Q: The target is a MarR family protein from Pseudovibrio.

Target sequence: MRDFRNVQEWHRGVSQSDLAGNTRLVLFALSLFTDRIGAAVWPSVGTLADRTGLSRPSVMKHLKLAEDADWINIKRHDANGARLKRNEYSLKSPEVGGAA

Starting minibinder sequence: SEKEVAAFLWTVKTWAMEYAKASAAAETDKDAAETLKGLKKFRKLYKAEVKKMKKKYGDSPMIREMERILN

A model of the two together, with the target as the first chain:
């Protein structure tokens, strides 16, 4: 299955992926904030750290790894423009890239 | 509703699979041991959510199954 239809399928896909265990753990914590793929959520890094038992730097690292693996989108906080108070996250199905 | 409860049962079952994997590896793999500690924190969160669902929707076979998995 290429596109996940719901958070539960996404969650199972994360569990079956080759992501590191702590990356999967951070993604499980993130998924608790939404019941719909693509919906923006904005838990603080501190909240995710509390839920996973990981340090704040470790959570930040694993969020970046998950973004690099195409499991999430991150809309980053713009401190200069103050547009966002926190990073916004959404779950996505990893794309099977073409030759691009 | 019943779709919401079924969806959460799936989530709890996925957690249980991860818990079993991490638990089996934790004695010899420090990364697995760290992951297992995090999965234990989720157990408490999931128990609280099941309690809310039970209060909202009443007892059911799916809720009892989640209680069994988490206890």
């Amino acid at each position: 299955m290429r596109d996940f239809r719901n958070v539960q399928e996404w969650h199972r896909g994360v569990s079956q992926s080759d992501l590191a265990g702590n990356t999967r753990l951070v993604l499980f914590a993130l998924s608790l904030f939404t019941d719909r793929i693509g919906a923006a959520v904005w838990p603080s890094v501190g909240t995710l750290a509390d839920r996973t038992g990981l340090s704040r730097p470790s959570v930040m690292k694993h969020l970046k790894l998950a973004e690099d693996a195409d499991w999430i989108n991150i809309k980053r906080h713009d401190a200069n423009g103050a547009r966002l108070k926190r990073n916004e996250y959404s779950l996505k199905s990893p794309e099977v890239g073409g030759a691009a | 509703s019943e779709k919401e409860v079924a969806a959460f049962l799936w989530t709890v079952k996925t957690w249980a699979m991860e818990y079993a994997k991490a638990s089996a590896a934790a004695e010899t793999d420090k990364d697995a041991a760290e992951t297992l500690k995090g999965l234990k924190k989720f157990r408490k969160l999931y128990k609280a959510e099941v309690k809310k669902m039970k209060k909202k929707y009443g007892d059911s076979p799916m809720i009892r199954e989640m209680e069994r998995i988490l206890n």

A: All structures and binding outcomes here are predictions from modeled complexes of target and binder, not measurements.

Q: Up, down, or flat: how does p.Ala7Lys in the binder affect binding?

A: Sharply down, by prediction. Ala7, on the binder's first helix, rests against target Gln8, while the lysine variant has no reliable bound arrangement. A long, charged side chain may not fit there.

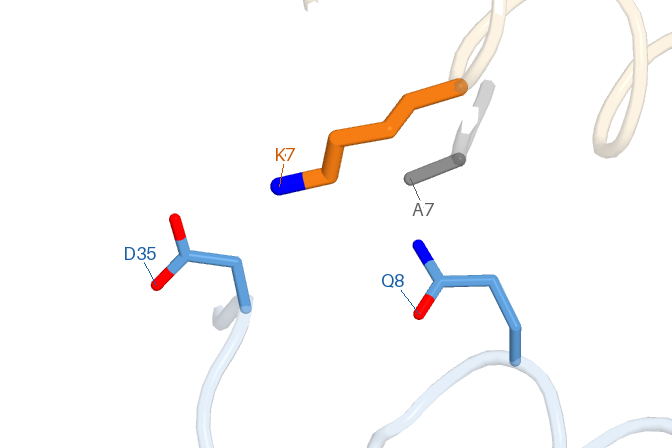
Close-up of p.Ala7Lys, with the old side chain in gray, the new one in orange, and target Gln8 and Asp35 in blue. Throughout, dashed lines are the polar contacts of just the one model drawn; the text counts only contacts that most of the models share.

Q: How does p.Phe42Ala bind compared with the template, the best design so far?

A: Far more weakly, in the prediction. Phe42, on the binder's second helix, lies against target Leu25, Phe28, Ala29 and Leu32. With alanine, no convincing complex emerges, probably because a methyl group covers too little of this hydrophobic patch.

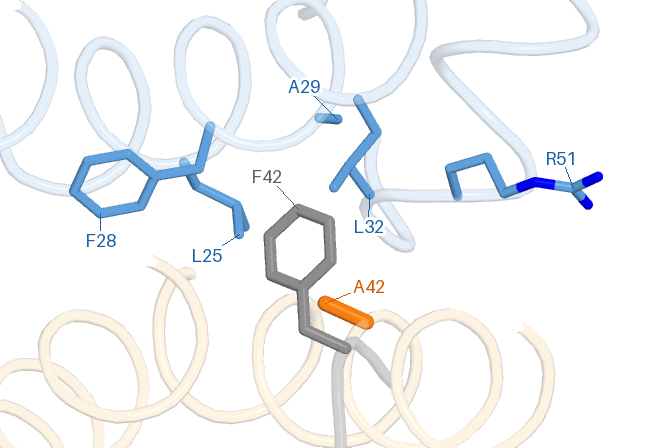
Close-up of p.Phe42Ala with target Leu25, Phe28, Ala29, Leu32 and Arg51.

Q: Would p.Met17Gln be worth keeping?

A: Not especially; predicted binding barely changes. Met17, on the binder's first helix, touches target Arg12. Glutamine finds no lasting partner, and binder Thr14 loses its hydrogen bond and packing with Arg12, so those contacts seem dispensable.

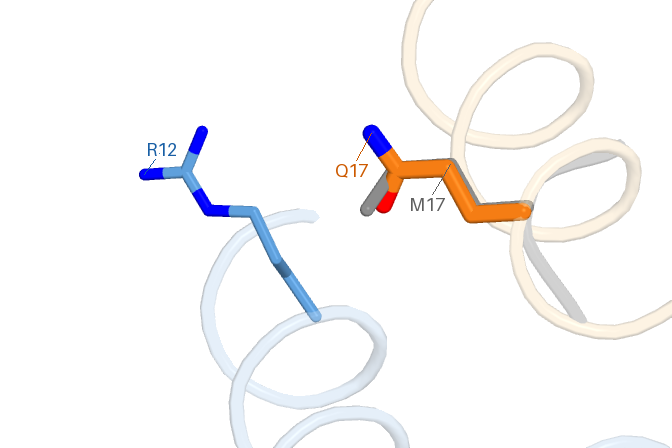
Close-up of p.Met17Gln with target Arg12.

Q: Does p.Glu18Leu send binding up, down, or leave it flat?

A: Predicted binding goes far down. Glu18, on the binder's first helix, forms a salt bridge with target Arg24, hydrogen-bonds to Ser15, and leans on Ser15 and Phe28. Leucine offers neither charge nor hydrogen bonding, which may explain why this variant cannot be placed with confidence.

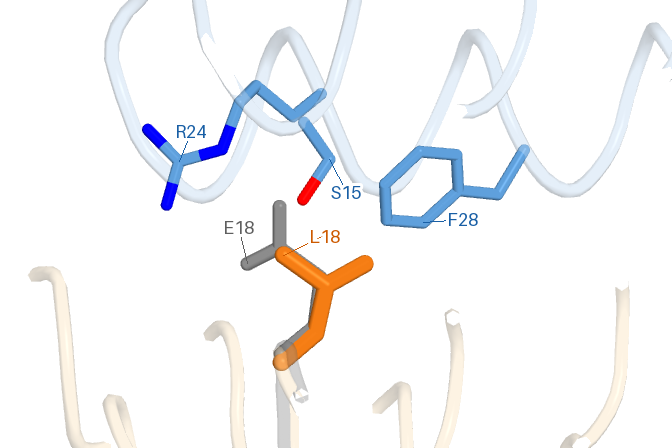
Close-up of p.Glu18Leu, overlaid on the template's pose, with target Ser15, Arg24 and Phe28.

Q: How does p.Glu18Asn compare with the template?

A: It is predicted to bind much more weakly, with no dependable docking. Asparagine is polar, but neutral and shorter than glutamate, so it probably cannot reproduce the links to target Ser15 and Arg24.

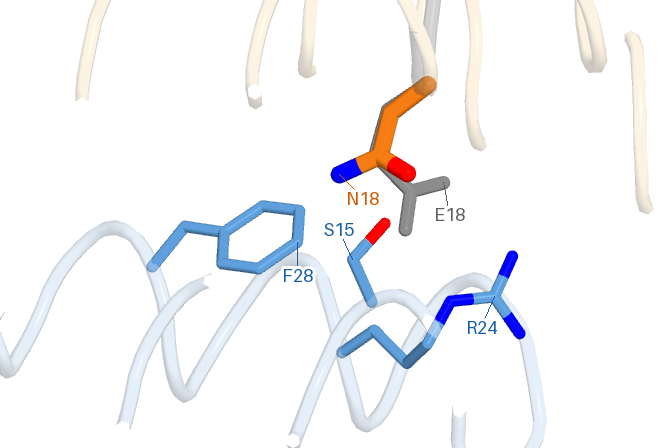
Close-up of p.Glu18Asn, overlaid on the template's pose, with target Ser15, Arg24 and Phe28.

Q: Is p.Phe42Tyr worth adopting?

A: No, computed binding declines steeply, and the binder's placement becomes uncertain. Tyrosine adds only a hydroxyl, but the nonpolar target patch around Leu25 and Ala29 may offer it neither room nor a hydrogen-bond partner.

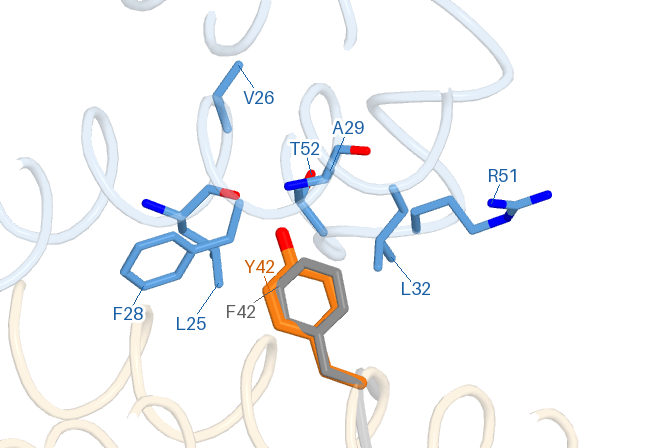
Close-up of p.Phe42Tyr, overlaid on the template's pose, with target residues including Leu25, Phe28, Ala29 and Leu32.

Q: Up, down, or flat for p.Glu34Lys?

A: Down by a wide predicted margin. Glu34, on the binder's second helix, hydrogen-bonds to target Asn22 and sits against Asn22 and Leu54. Lysine yields no trustworthy complex, perhaps because it reverses the charge and cannot accept a hydrogen bond.

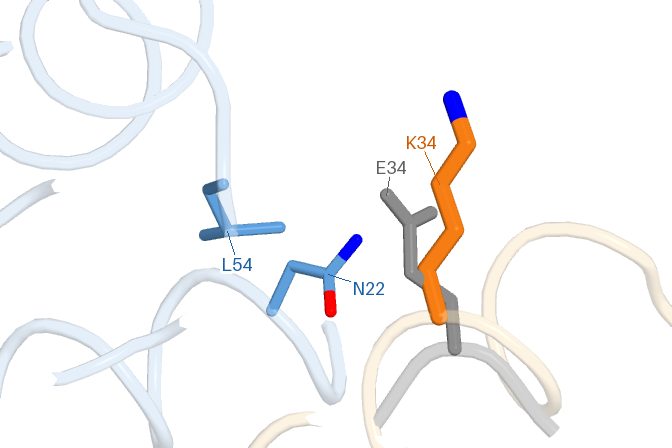
Close-up of p.Glu34Lys with target Asn22 and Leu54.

Q: How does p.Glu34Arg bind relative to the template?

A: Far more weakly, as modeled, again without a well-defined placement. Like lysine, arginine is positive and a hydrogen-bond donor, which suggests that the site beside target Asn22 prefers an acceptor or disfavors a long cation.

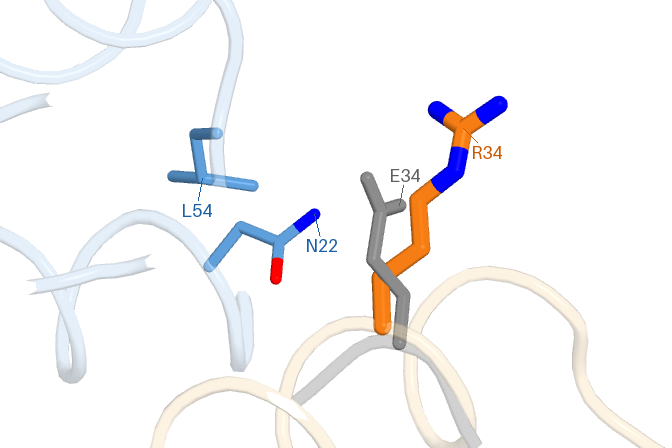
Close-up of p.Glu34Arg with target Asn22 and Leu54.

Q: Would p.Phe42Leu be worth keeping?

A: Yes, predicted binding improves, and this variant replaces the starting design as the template. Leucine retains target Leu25 and Ala29 but gives up Phe28 and Leu32. Meanwhile, binder Lys41 gains contact with target Arg51, and binder Leu45 with target Leu32. A medium-sized hydrophobe may cover the patch while letting its neighbors settle closer.

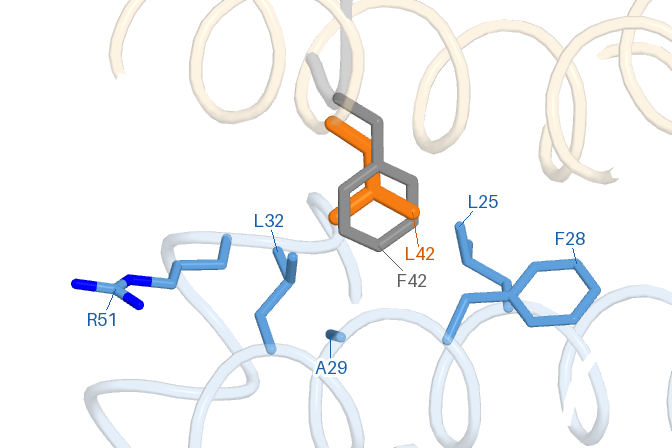
Close-up of p.Phe42Leu with target Leu25, Phe28, Ala29, Leu32 and Arg51.

Q: Is binding up, down, or flat with p.Glu34Gln?

A: Essentially flat in the prediction, so the template keeps Glu34. Glutamine stays against target Leu54 but loses the hydrogen bond to Asn22. That bond therefore seems inessential, leaving positive charge or length as the likelier problem with lysine and arginine.

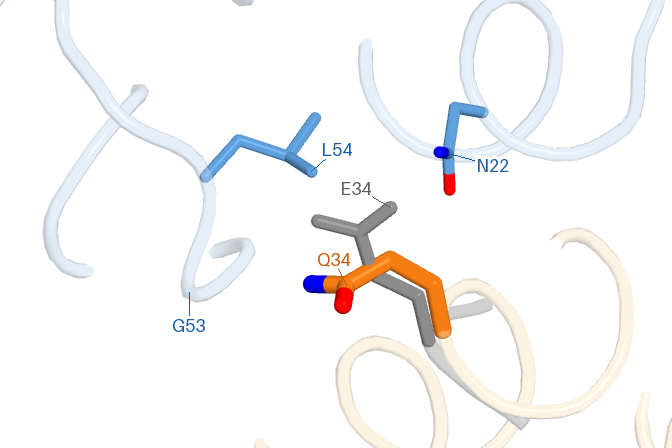
Close-up of p.Glu34Gln with target Asn22, Gly53 and Leu54.

Q: How does p.Tyr46Leu compare with the template?

A: It is predicted to bind more tightly and becomes the template. Tyr46, on the binder's second helix, presses on target Leu32, whereas leucine only grazes Phe28 and Leu32. Binder Thr11 and Trp15 now meet target Phe28, and binder Thr35 gains a hydrogen bond to the backbone of target Asn22. In exchange, binder Ala7, Thr11 and Glu18 lose their packing with target Gln8, His11 and Phe28, respectively. The benefit may come from this resettling more than from leucine's own contacts.

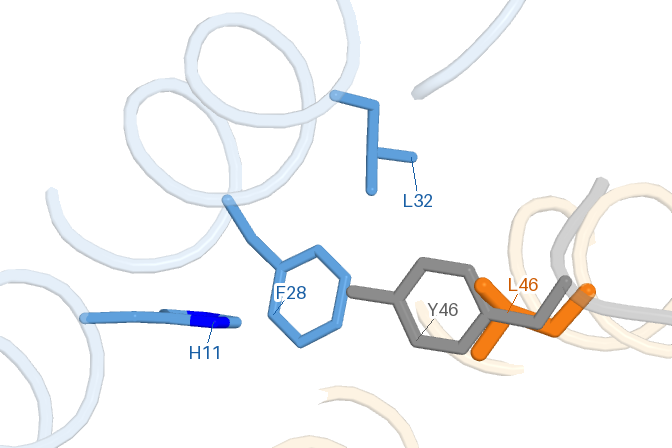
Close-up of p.Tyr46Leu with target His11, Phe28 and Leu32.

Q: Is p.Glu18Arg a substitution to keep?

A: No, expected binding falls heavily, and no clear binding mode remains. Binder Glu18 pairs with target Arg24 and hydrogen-bonds to Ser15. Arginine would put a bulky positive group there, probably turning attraction into repulsion.

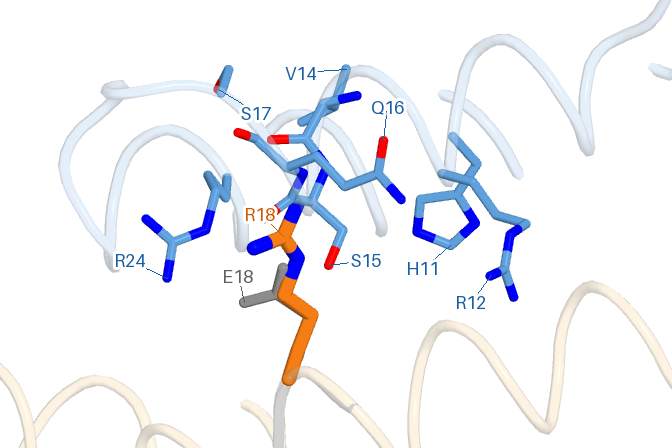
Close-up of p.Glu18Arg, overlaid on the template's pose, with target residues including His11, Arg12, Ser15 and Arg24.

Q: Up, down, or flat for p.Glu18Asn on the current template?

A: Far down again, by prediction. Asparagine merely brushes target Ser15, Arg24 and Phe28, without glutamate's salt bridge or hydrogen bond. A new hydrogen bond from binder Trp10 to target Gln8 apparently cannot compensate.

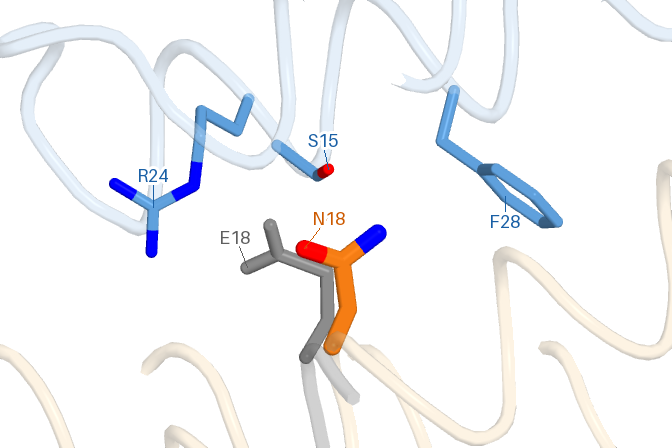
Close-up of p.Glu18Asn with target Ser15, Arg24 and Phe28.

Q: How does p.Leu42Pro bind compared with the template?

A: Much more weakly, as computed. In the current template, binder Leu42 nestles against target Phe28 and Arg51, while the proline variant has no credible docked position. Proline lacks a backbone amide hydrogen and likely distorts the second helix.

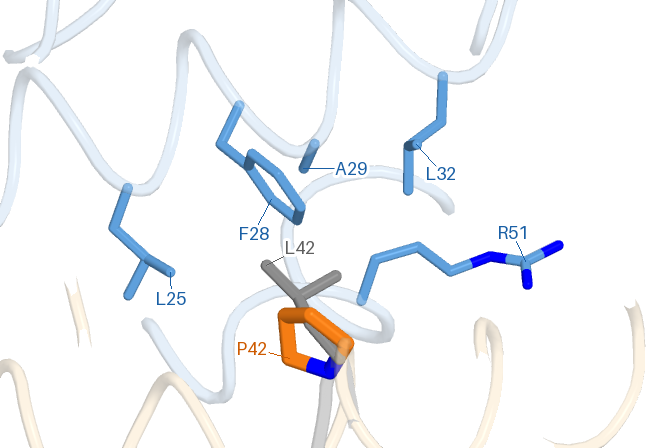
Close-up of p.Leu42Pro with target Leu25, Phe28, Ala29, Leu32 and Arg51.

Q: Would p.Trp15Leu be worth adopting?

A: No, predicted binding declines. At this position on the binder's first helix, both side chains reach target Phe28, and the variant even adds contact between binder Leu42 and target Ala29. The contacts alone do not explain the decline, though tryptophan's broad ring may cover Phe28 better.

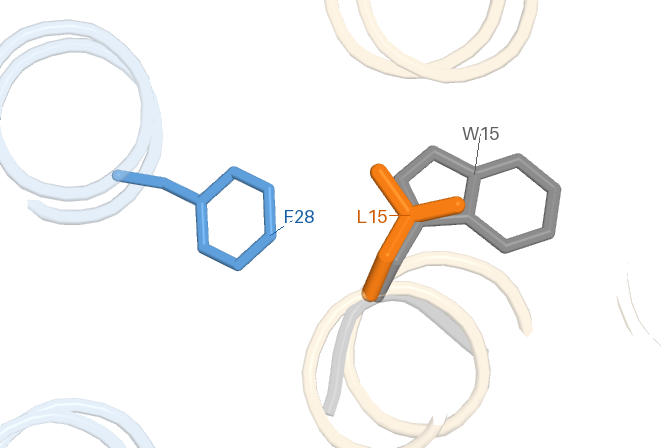
Close-up of p.Trp15Leu with target Phe28.

Q: Is binding up, down, or flat with p.Glu18Gln?

A: Down in the prediction, though less severely than with the other substitutions here. Glutamine preserves the hydrogen bond to target Ser15 but loses the Arg24 salt bridge and the packing against both. Glutamate's reach and its charge both appear to matter.

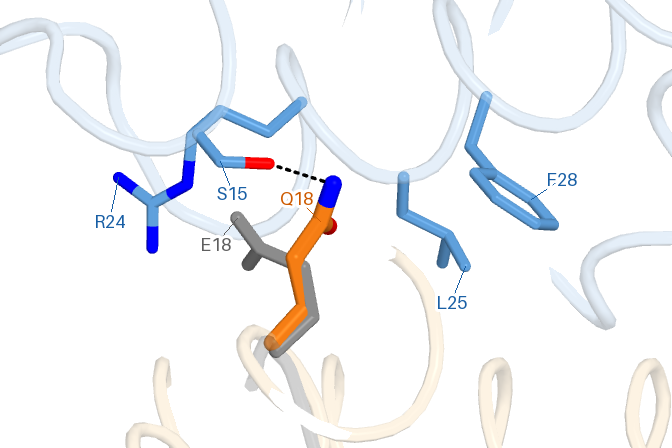
Close-up of p.Glu18Gln with target Ser15, Arg24, Leu25 and Phe28.

Q: How does p.Met17Val compare with the template?

A: It binds more tightly, as modeled, and becomes the template. Binder Met17 by now only skims target Arg12 and Ser15, and valine just skims Ser15. Such faint contacts do not account for the gain.

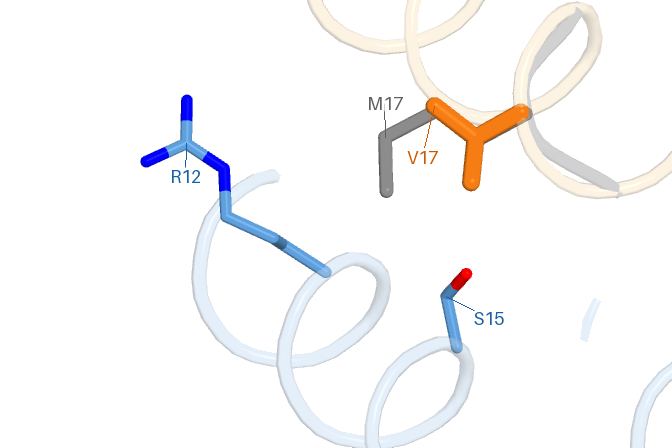
Close-up of p.Met17Val with target Arg12 and Ser15.

Q: Which design ranks best overall?

A: The one carrying p.Met17Val + p.Phe42Leu + p.Tyr46Leu. It is predicted to bind far better than the starting design, with a confidently modeled interface.

Its sequence: SEKEVAAFLWTVKTWAVEYAKASAAAETDKDAAETLKGLKKLRKLLKAEVKKMKKKYGDSPMIREMERILN

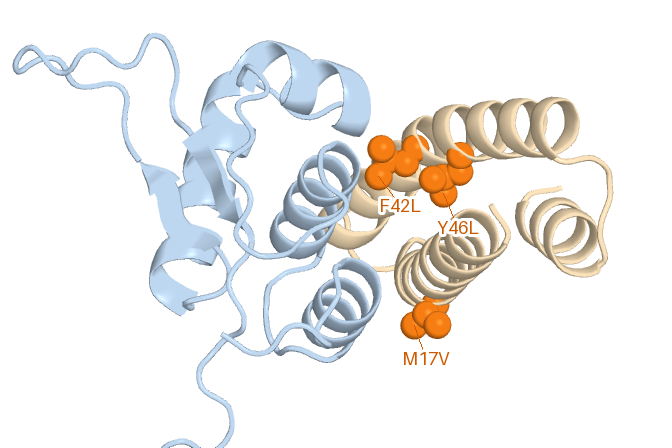
The whole final complex, with the target in pale blue, the binder in pale orange, and side chains that differ from the start as orange spheres.

Q: What does this target want from a binder?

A: The predictions favor a charged anchor beside well-fitted hydrophobic packing. The anchor is binder Glu18, reaching target Ser15 and Arg24; neutral, shorter and positive replacements all fare worse. Against the target's Leu25, Phe28 and Leu32 patch, they favor leucine over the original aromatics at binder positions 42 and 46, but tryptophan over leucine at 15. Binder Trp10, Thr11, Thr14, Lys21, Thr35, Leu39, Lys41 and Leu45 also line the interface, though no variant tests them.

At the binder's edges, the predictions favor small alanine over lysine at 7, valine at 17, and glutamate or glutamine at 34. They argue against lysine or arginine at 34, and against a side chain at 42 that is tiny like alanine, hydroxyl-tipped like tyrosine, or helix-breaking like proline.